# A minibinder against heat stress transcription factor A-1a

A lone tryptophan marks one end of the binding site on heat stress transcription factor A-1a, a Brassicaceae protein. From there, a strip of mostly hydrophobic side chains runs along the target's helices, bordered by charged residues. The starting binder, a 64-residue miniprotein, lay across this surface with three helices.

Target sequence: MDGENNNHGATASIRNEVFEFLHKAYSMVNDPSTDSIISWGPNGNSFIVWNPLECCRNLLPRLLEINDFSIFQTYGFRKVESGRQFEFACIDFVRGQPQLLDKIVERYLKMLKDITAVDHFRNHTIPELRNLTVHRYNQDKNIENFQTGNNILNRVENLLSRWKMVVEPDGSNIFSLLHNFHLSSL

Starting binder: MSEEEDARRFFASLSPEQQAALLRVLRAADRPFPELGDDGDDTDADDERLFRVLLRVAERELDR

Backbone model:
């Protein structure tokens, strides 16, 4: 036991959850029997929800065990700016190429790993370094080094906070957008 | 005092574990920030410059 088992077990569980979701979503979009409700867009690199009410009431719960489209944005799907009201895409979600879904899984897991590392650094490492900076000042009374260290820590903390907002927009804003999409479709 | 010299001293003051953690985080966050600075805030540009300097210092010191 190498001491990483718990992290590998949690990652494997998340991997399986995303993998199964993406394959079920692919099957739902690809199934010609549901084309009147949801289908591929004309280029095969997007999907169109023709009947959002029916989709959210019947297909999503039955096929994907969800009640709205919020999880799609979490996995990297975005609205296509094409003039259609409900067209969405994700890189590597492509008609006829289900093997590419693994790239979506890998990209999501990397994003989660990066966010976790940044959060740990912000919540634990930066406070530890601030305490160290104070301790060193108490030992050597070097005000210039103390001020320089705190300034760098403040700027690093700000950069990482802004990075997280770019790659993981405010969850309430993201969920609110998808929630409004769901409510609007009902 | 130059920003690179300040970054080098700051980095040297960290433990090996802290240095590795900083490098890992800087690499994970290595993205351009043009949208974050589009409002004309000079603070964003200065912070991005520090980010570039810290990343360069960390890679030089740890990649040997």
């Amino acid at each position: 036991m190498d001491g990483e088992n718990n992290n590998h077990g949690a990652t494997a569980s998340i991997r399986n959850e995303v993998f199964e979701f993406l394959h079920k979503a692919y099957s739902m979009v690809n199934d010609p029997s549901t084309d009147s409700i949801i289908s591929w867009g004309p280029n095969g690199n997007s999907f169109i929800v023709w009947n959002p009410l029916e989709c959210c009431r019947n297909l999503l719960p039955r096929l994907l065990e969800i009640n709205d489209f919020s999880i799609f944005q979490t996995y990297g799907f975005r609205k296509v700016e094409s003039g259609r009201q409900f067209e969405f895409a994700c890189i590597d979600f492509v008609r006829g190429q289900p093997q590419l879904l693994d790239k979506i899984v890998e990209r999501y897991l990397k994003m989660l790993k990066d966010i976790t590392a940044v959060d740990h650094f912000r919540n634990h490492t930066i406070p530890e370094l601030r305490n160290l900076t104070v301790h060193r000042y108490n030992q050597d009374k070097n005000i210039e080094n103390f001020q320089t260290g705190n300034n760098i820590l403040n700027r690093v903390e700000n950069l990482l906070s802004r990075w997280k907002m770019v790659v993981e927009p405010d969850g309430s804003n993201i969920f609110s957008l998808l929630h409004n999409f769901h409510l609007s479709s009902l | 005092m130059s920003e690179e010299e300040d970054a080098r001293r700051f980095f040297a003051s960290l433990s090996p574990e802290q240095q590795a953690a900083l490098l890992r985080v800087l690499r994970a966050a290595d993205r351009p920030f043009p949208e974050l600075g589009d409002d004309g805030d000079d603070t964003d540009a200065d912070d991005e410059r520090l980010f570039r300097v810290l990343l360069r210092v960390a890679e030089r010191e740890l990649d040997r």

Every structure and every effect on binding described here came from a prediction, and none from a laboratory test. A script chose the changes, and each design was made from the best one so far, called the reference. All changes were in the binder.

## The hydrophobic strip and its edges

The first design combined R9A and R31K. In helix 1, R9 had hydrogen-bonded to the target's N145, while R31, in a loop, only grazed the target's W163. The pair was predicted to weaken binding. Neither new residue held a steady contact, and the binder's F33 moved from the target's L159 to V167. Losing the hydrogen bond may have contributed, though the shifted loop could also have mattered.

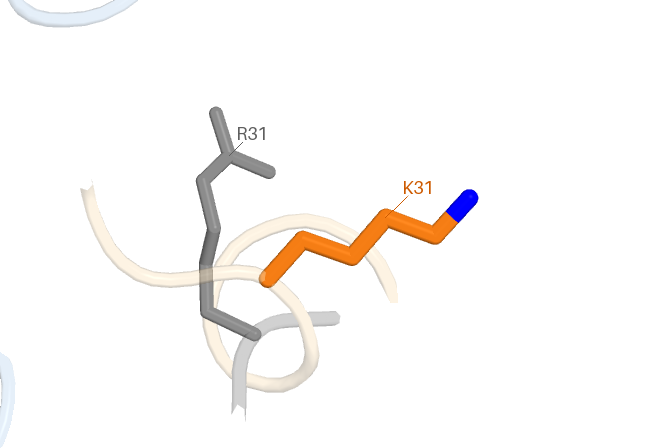
R31K, with the old binder laid onto the new pose, the old side chain gray and the new one orange; target residues, blue in these close-ups, are too distant to appear here. Throughout, dashed lines are the polar contacts of just the one model drawn; the text counts only contacts that most of the models share.

V25M and A29N both fell in helix 2. V25 had nestled against the target's V118, F121 and L160, and A29 against W163. Predicted affinity for this variant went down sharply, and the model could not place it with confidence. Methionine may have been too long for the space around V25, or asparagine's polar amide may have been ill suited to the tryptophan surface.

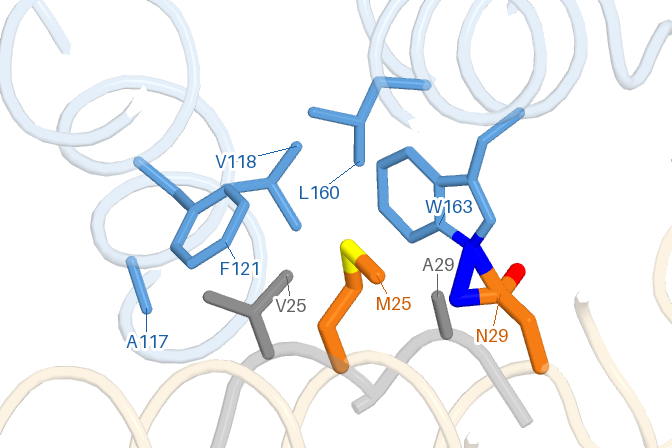
V25M and A29N with the target's A117, V118, F121, L160 and W163.

Next came F10R with D47W. F10, in helix 1, had rested on the target's I152 and L153. D47, in helix 3, had formed salt bridges with the target's R155 and R162 and touched L159. Edited this way, the binder was expected to bind far less strongly, and no reliable pose emerged. Either change could explain this, since one put a charge against hydrophobic residues and the other replaced the arginines' acidic partner with a bulky ring.

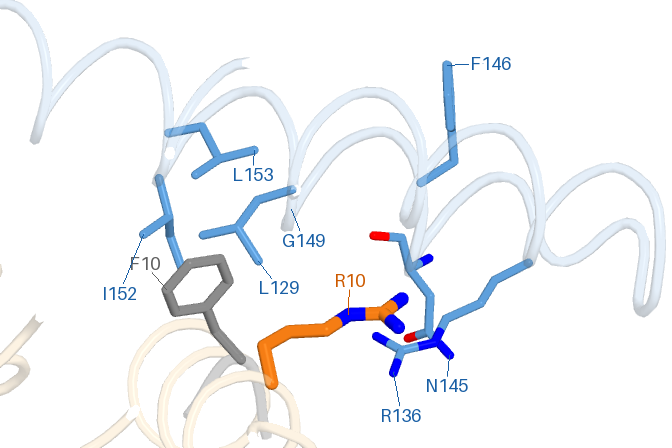
F10R, laid onto the earlier design's pose, among target residues including L129, G149, I152 and L153.

M1H and E3D altered the binder's N-terminus, where M1 had no lasting contact and E3 formed a salt bridge with the target's R155. Where these changes were made, modelled affinity was roughly preserved, and the reference stayed as it was. H1 brushed the target's E144, and the shorter D3 only just reached R155. The salt bridge therefore seemed dispensable, perhaps because water competes well for such pairs at an interface's edge.

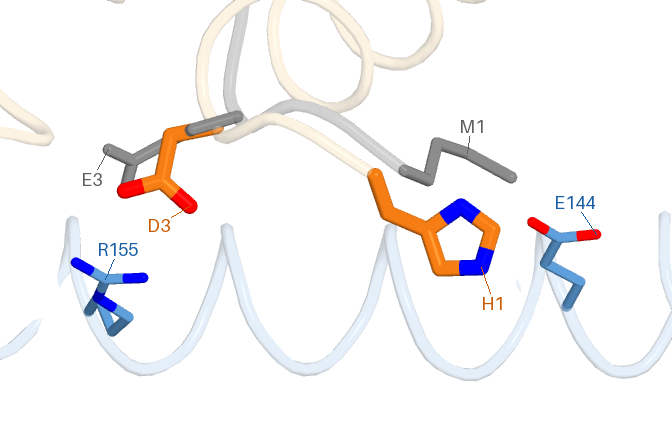
E3D and M1H with the target's E144 and R155.

F10L and R31D replaced the ring lying on the target's I152 and L153 and reversed the charge beside W163. Introducing them brought a large decline in predicted binding and left the pose uncertain. Leucine is hydrophobic, but may not fill the space that a broad, flat ring does. The new aspartate, in an already acidic loop, could also have been responsible.

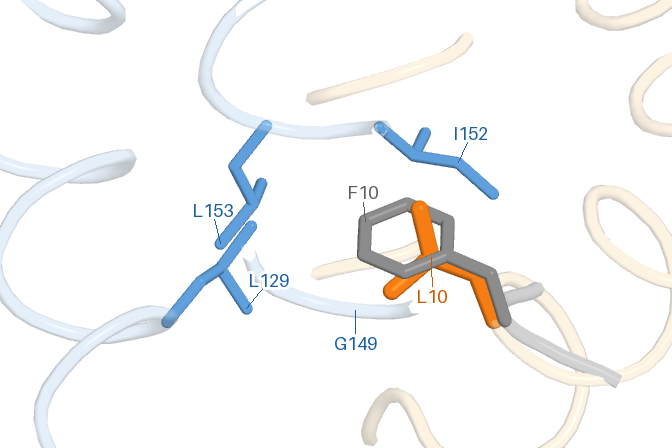
F10L with the target's L129, G149, I152 and L153.

## The arginine flank

L50G and F51Y changed neighbors in helix 3. L50 had leaned on the target's I152 and R155, and F51 on L159. The computed outcome was a complex of about the same stability, so the reference was kept. G50 hardly reached R155, while Y51 retained the L159 contact, as a similar ring might.

Elsewhere, the binder's F10 gained contact with the target's G149, and L22 with V156. The binder's L14 left L129, and D46 and D47 lost their hydrogen bond and salt bridge, respectively, to R155. The gains may have offset the losses.

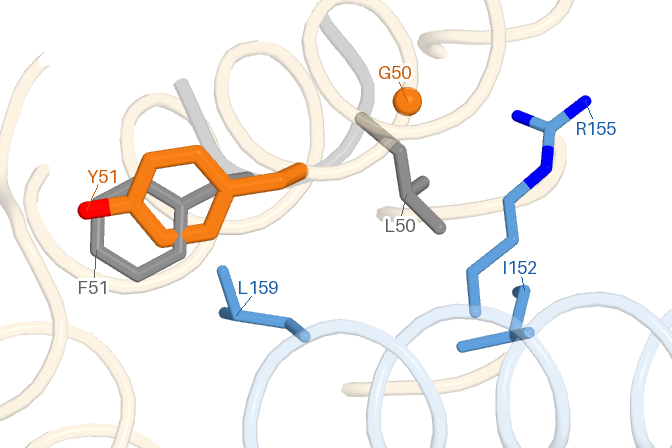
L50G and F51Y with the target's I152, R155 and L159.

D6Q was paired with D47K. D6, in helix 1, had lain against the target's T148, and D47 had paired with R155 and R162. These changes weakened predicted binding. Q6 still touched T148, and K47 lay against R162 but could form no salt bridge with it. The binder's D46 picked one up with R155. A positive charge between arginines was the likelier cause, although D6Q was not tested alone.

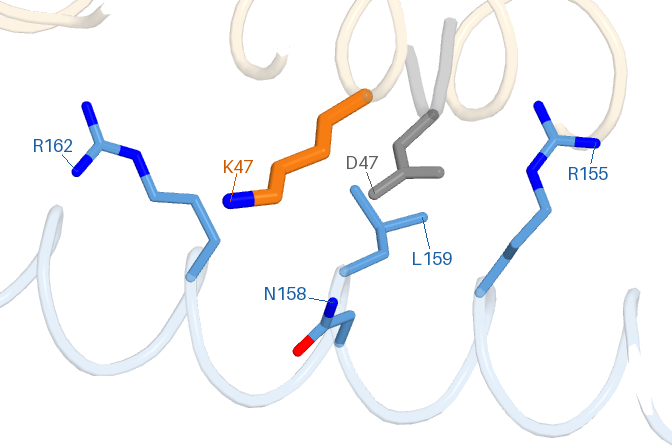
D47K with the target's R155, N158, L159 and R162.

## The loops and the central helix

L14F and L36W enlarged two loop residues. L14 had touched the target's L129, and L36 its R162. Predicted affinity for the variant stayed about the same, and neither change was carried forward. F14 reached both L129 and L132, while W36 settled on L159 and W163, and the binder's F33 lost L159. Both positions apparently had room for a ring, but W36 may simply have taken over surface that F33 had covered.

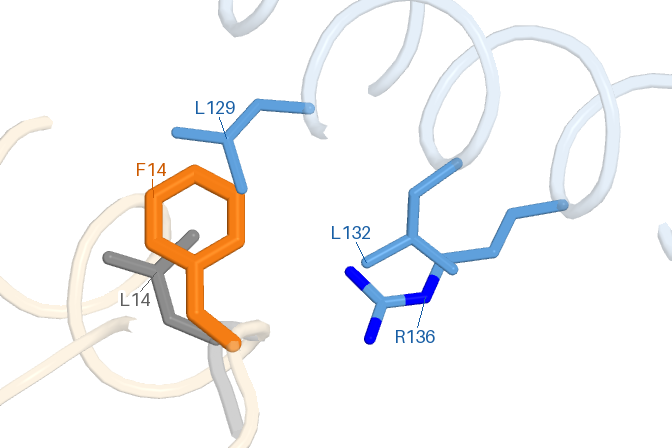
L14F with the target's L129, L132 and R136.

F10A and L22Y trimmed the side chain on the target's I152 and L153 and enlarged a helix 2 residue that had rested on F121. With these changes, the binder was expected to bind much less strongly, and its position could not be resolved. Alanine probably left a gap, while tyrosine may have crowded F121 or buried its hydroxyl without a partner.

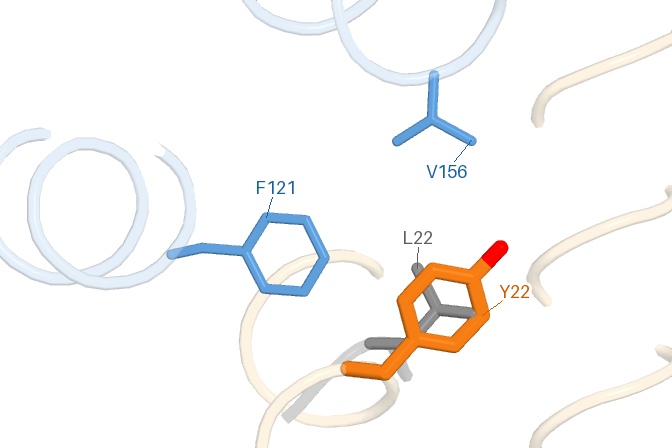
L22Y with the target's F121 and V156.

F10R returned, now with R31V, again replacing the ring on the target's I152 and L153 and the arginine near W163. Where these changes were made, computed affinity fell steeply, with no dependable pose. Since both F10R designs fared this way with different partners, a charge on the hydrophobic patch was the simplest explanation, though still an inference.

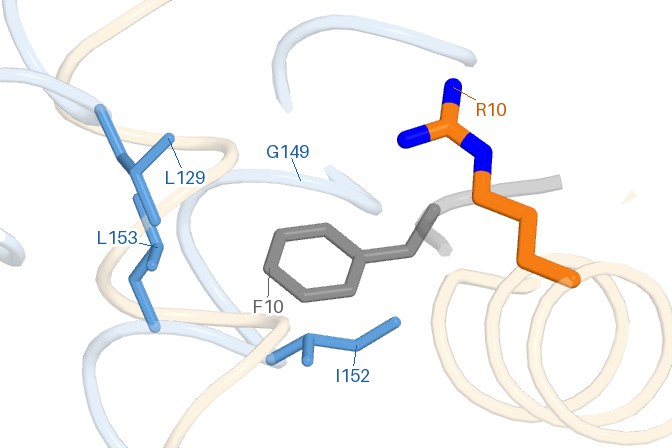
F10R, laid onto the earlier design's pose, with the target's L129, G149, I152 and L153.

Another design carried M1Q and A28P. M1 had no stable partner, and A28, late in helix 2, sat against the target's D114. Introducing the pair produced a large drop in predicted binding, and the model found no convincing placement. Proline was the main suspect: it lacks the backbone NH that a helix needs, and histidine had been tolerated at position 1.

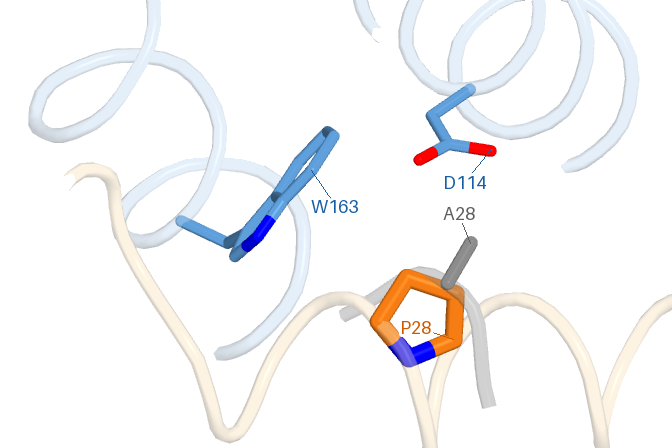
A28P, laid onto the earlier design's pose, with the target's D114 and W163.

F10V and L14I put beta-branched side chains where F10 had met the target's I152 and L153 and L14 had met L129. In the model, the pair greatly destabilized the complex, leaving no trustworthy pose. Valine probably could not reach as far as the ring, and isoleucine may have fitted the loop poorly. Every replacement of F10 had now shared this result, though always alongside another change.

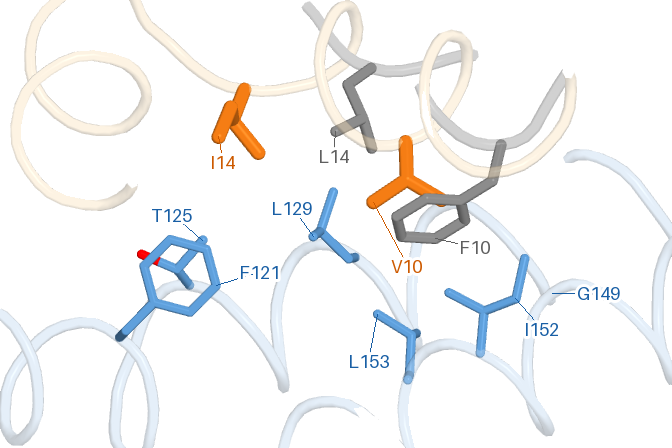
F10V and L14I with the target's F121, T125, L129, G149, I152 and L153.

## The charged borders

D47M and L54Q both lay in helix 3. D47 had bridged the target's R155 and R162, and L54 had lightly touched I152 and V156. The changes were predicted to weaken binding severely, and the pose became unreliable. Methionine cannot balance the arginines' charge, a shortcoming shared by tryptophan and lysine. A polar glutamine at position 54 might also have disturbed the binder's own hydrophobic packing.

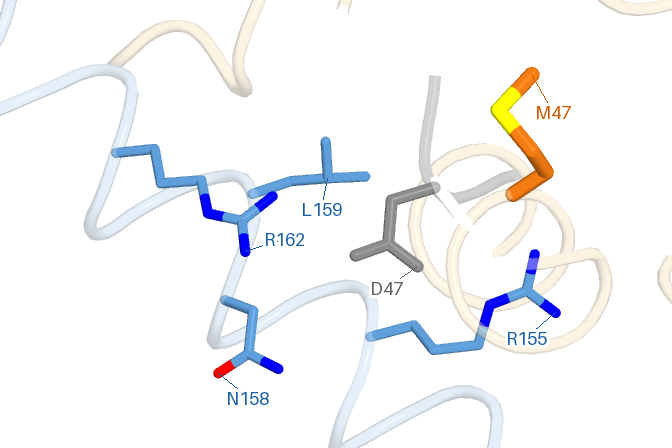
D47M, laid onto the earlier design's pose, with the target's R155, N158, L159 and R162.

R24Y was combined with D46A. R24, in helix 2, had made no persistent contact, and D46, in helix 3, had hydrogen-bonded to the target's R155 through the backbone. Predicted affinity for this variant went up, and it became the reference.

Y24 lay against the target's K113 and A117 and hydrogen-bonded to D114. A46 kept the backbone bond, and the binder's F33 moved from L159 to V166. Tyrosine plausibly suited this mixed surface, offering a ring to the nonpolar parts and a hydroxyl to the acid, but its effect was not separated from that of D46A.

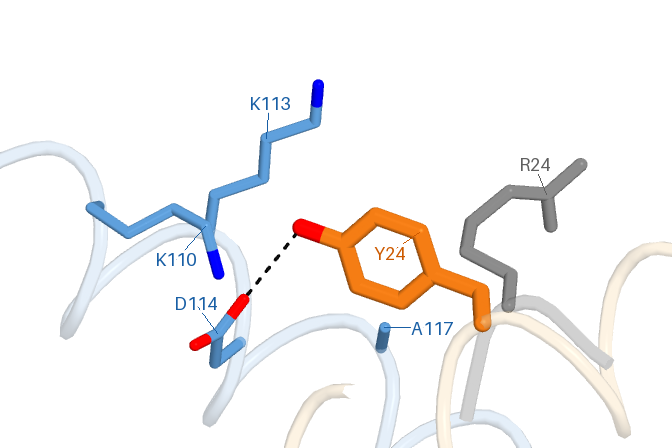
R24Y with the target's K110, K113, D114 and A117.

Q18H and A29I were made on that new reference, at opposite ends of helix 2. Q18 had touched the target's L129, and A29 its W163. So edited, the binder was expected to bind more strongly, and this design became the reference in turn.

H18 kept L129 and added a hydrogen bond to the target's E128, while I29 covered L160 as well as W163. The binder's S13 lost a hydrogen bond to R136 but kept the one involving the backbone. Either change could have helped. Unlike the asparagine tried earlier, isoleucine offered a wholly nonpolar side chain to a hydrophobic patch.

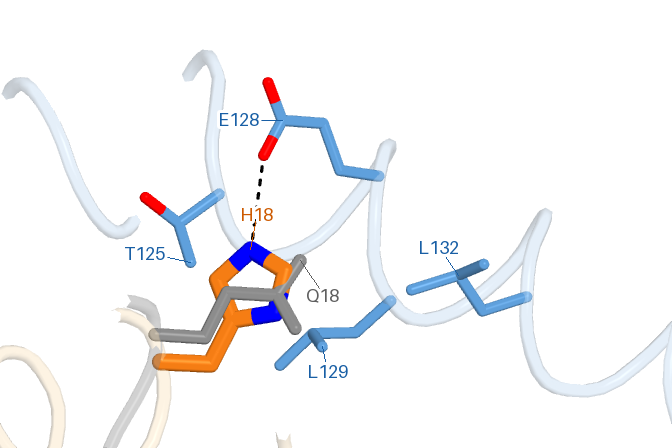
Q18H with the target's T125, E128, L129 and L132.

M1S and A20K changed the N-terminus and a helix 2 position, neither of which had a steady hold on the target. Where they were made, predicted affinity was essentially preserved, and the reference was retained. S1 skimmed the target's E144 and K20 found no lasting partner, suggesting that both lay outside the working interface.

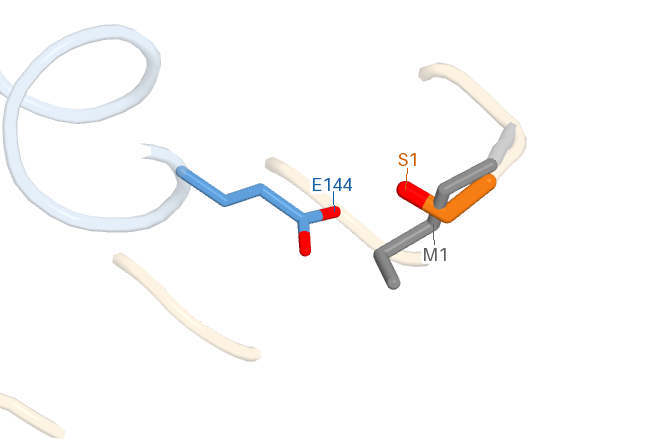
M1S with the target's E144.

## The assembled interface

The best design carried Q18H, R24Y, A29I and D46A. Its predicted binding was far better than that of the starting binder, and its interface was modelled with confidence.

Final binder: MSEEEDARRFFASLSPEHQAALLYVLRAIDRPFPELGDDGDDTDAADERLFRVLLRVAERELDR

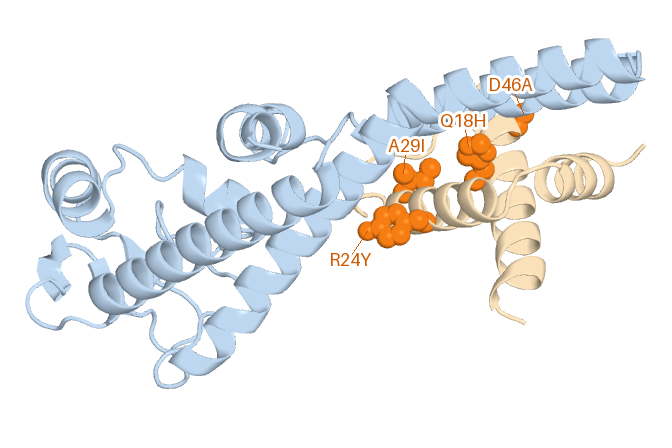
The whole final complex, with the target pale blue, the binder pale orange and the side chains that differ from the start shown as orange spheres.

## What the target wants

The predictions favored continuous hydrophobic cover along the strip. That meant phenylalanine at binder position 10 over the target's G149, I152 and L153, L22 and V25 against F121, and a nonpolar side chain such as isoleucine at 29 against L160 and W163. At the borders, they favored an acid at 47 facing R155 and R162, tyrosine at 24 beside D114, and histidine at 18 beside E128. Because changes came in pairs, each single preference remains an inference.

Designs fared poorly in the model when they shrank or charged position 10, removed the acid at 47, put proline into helix 2, or brought larger or polar residues to its contact face in the combinations V25M with A29N and L22Y with F10A. Positions 1, 3 and 20 appeared forgiving, and the loops accepted rings at 14 and 36 without a predicted gain.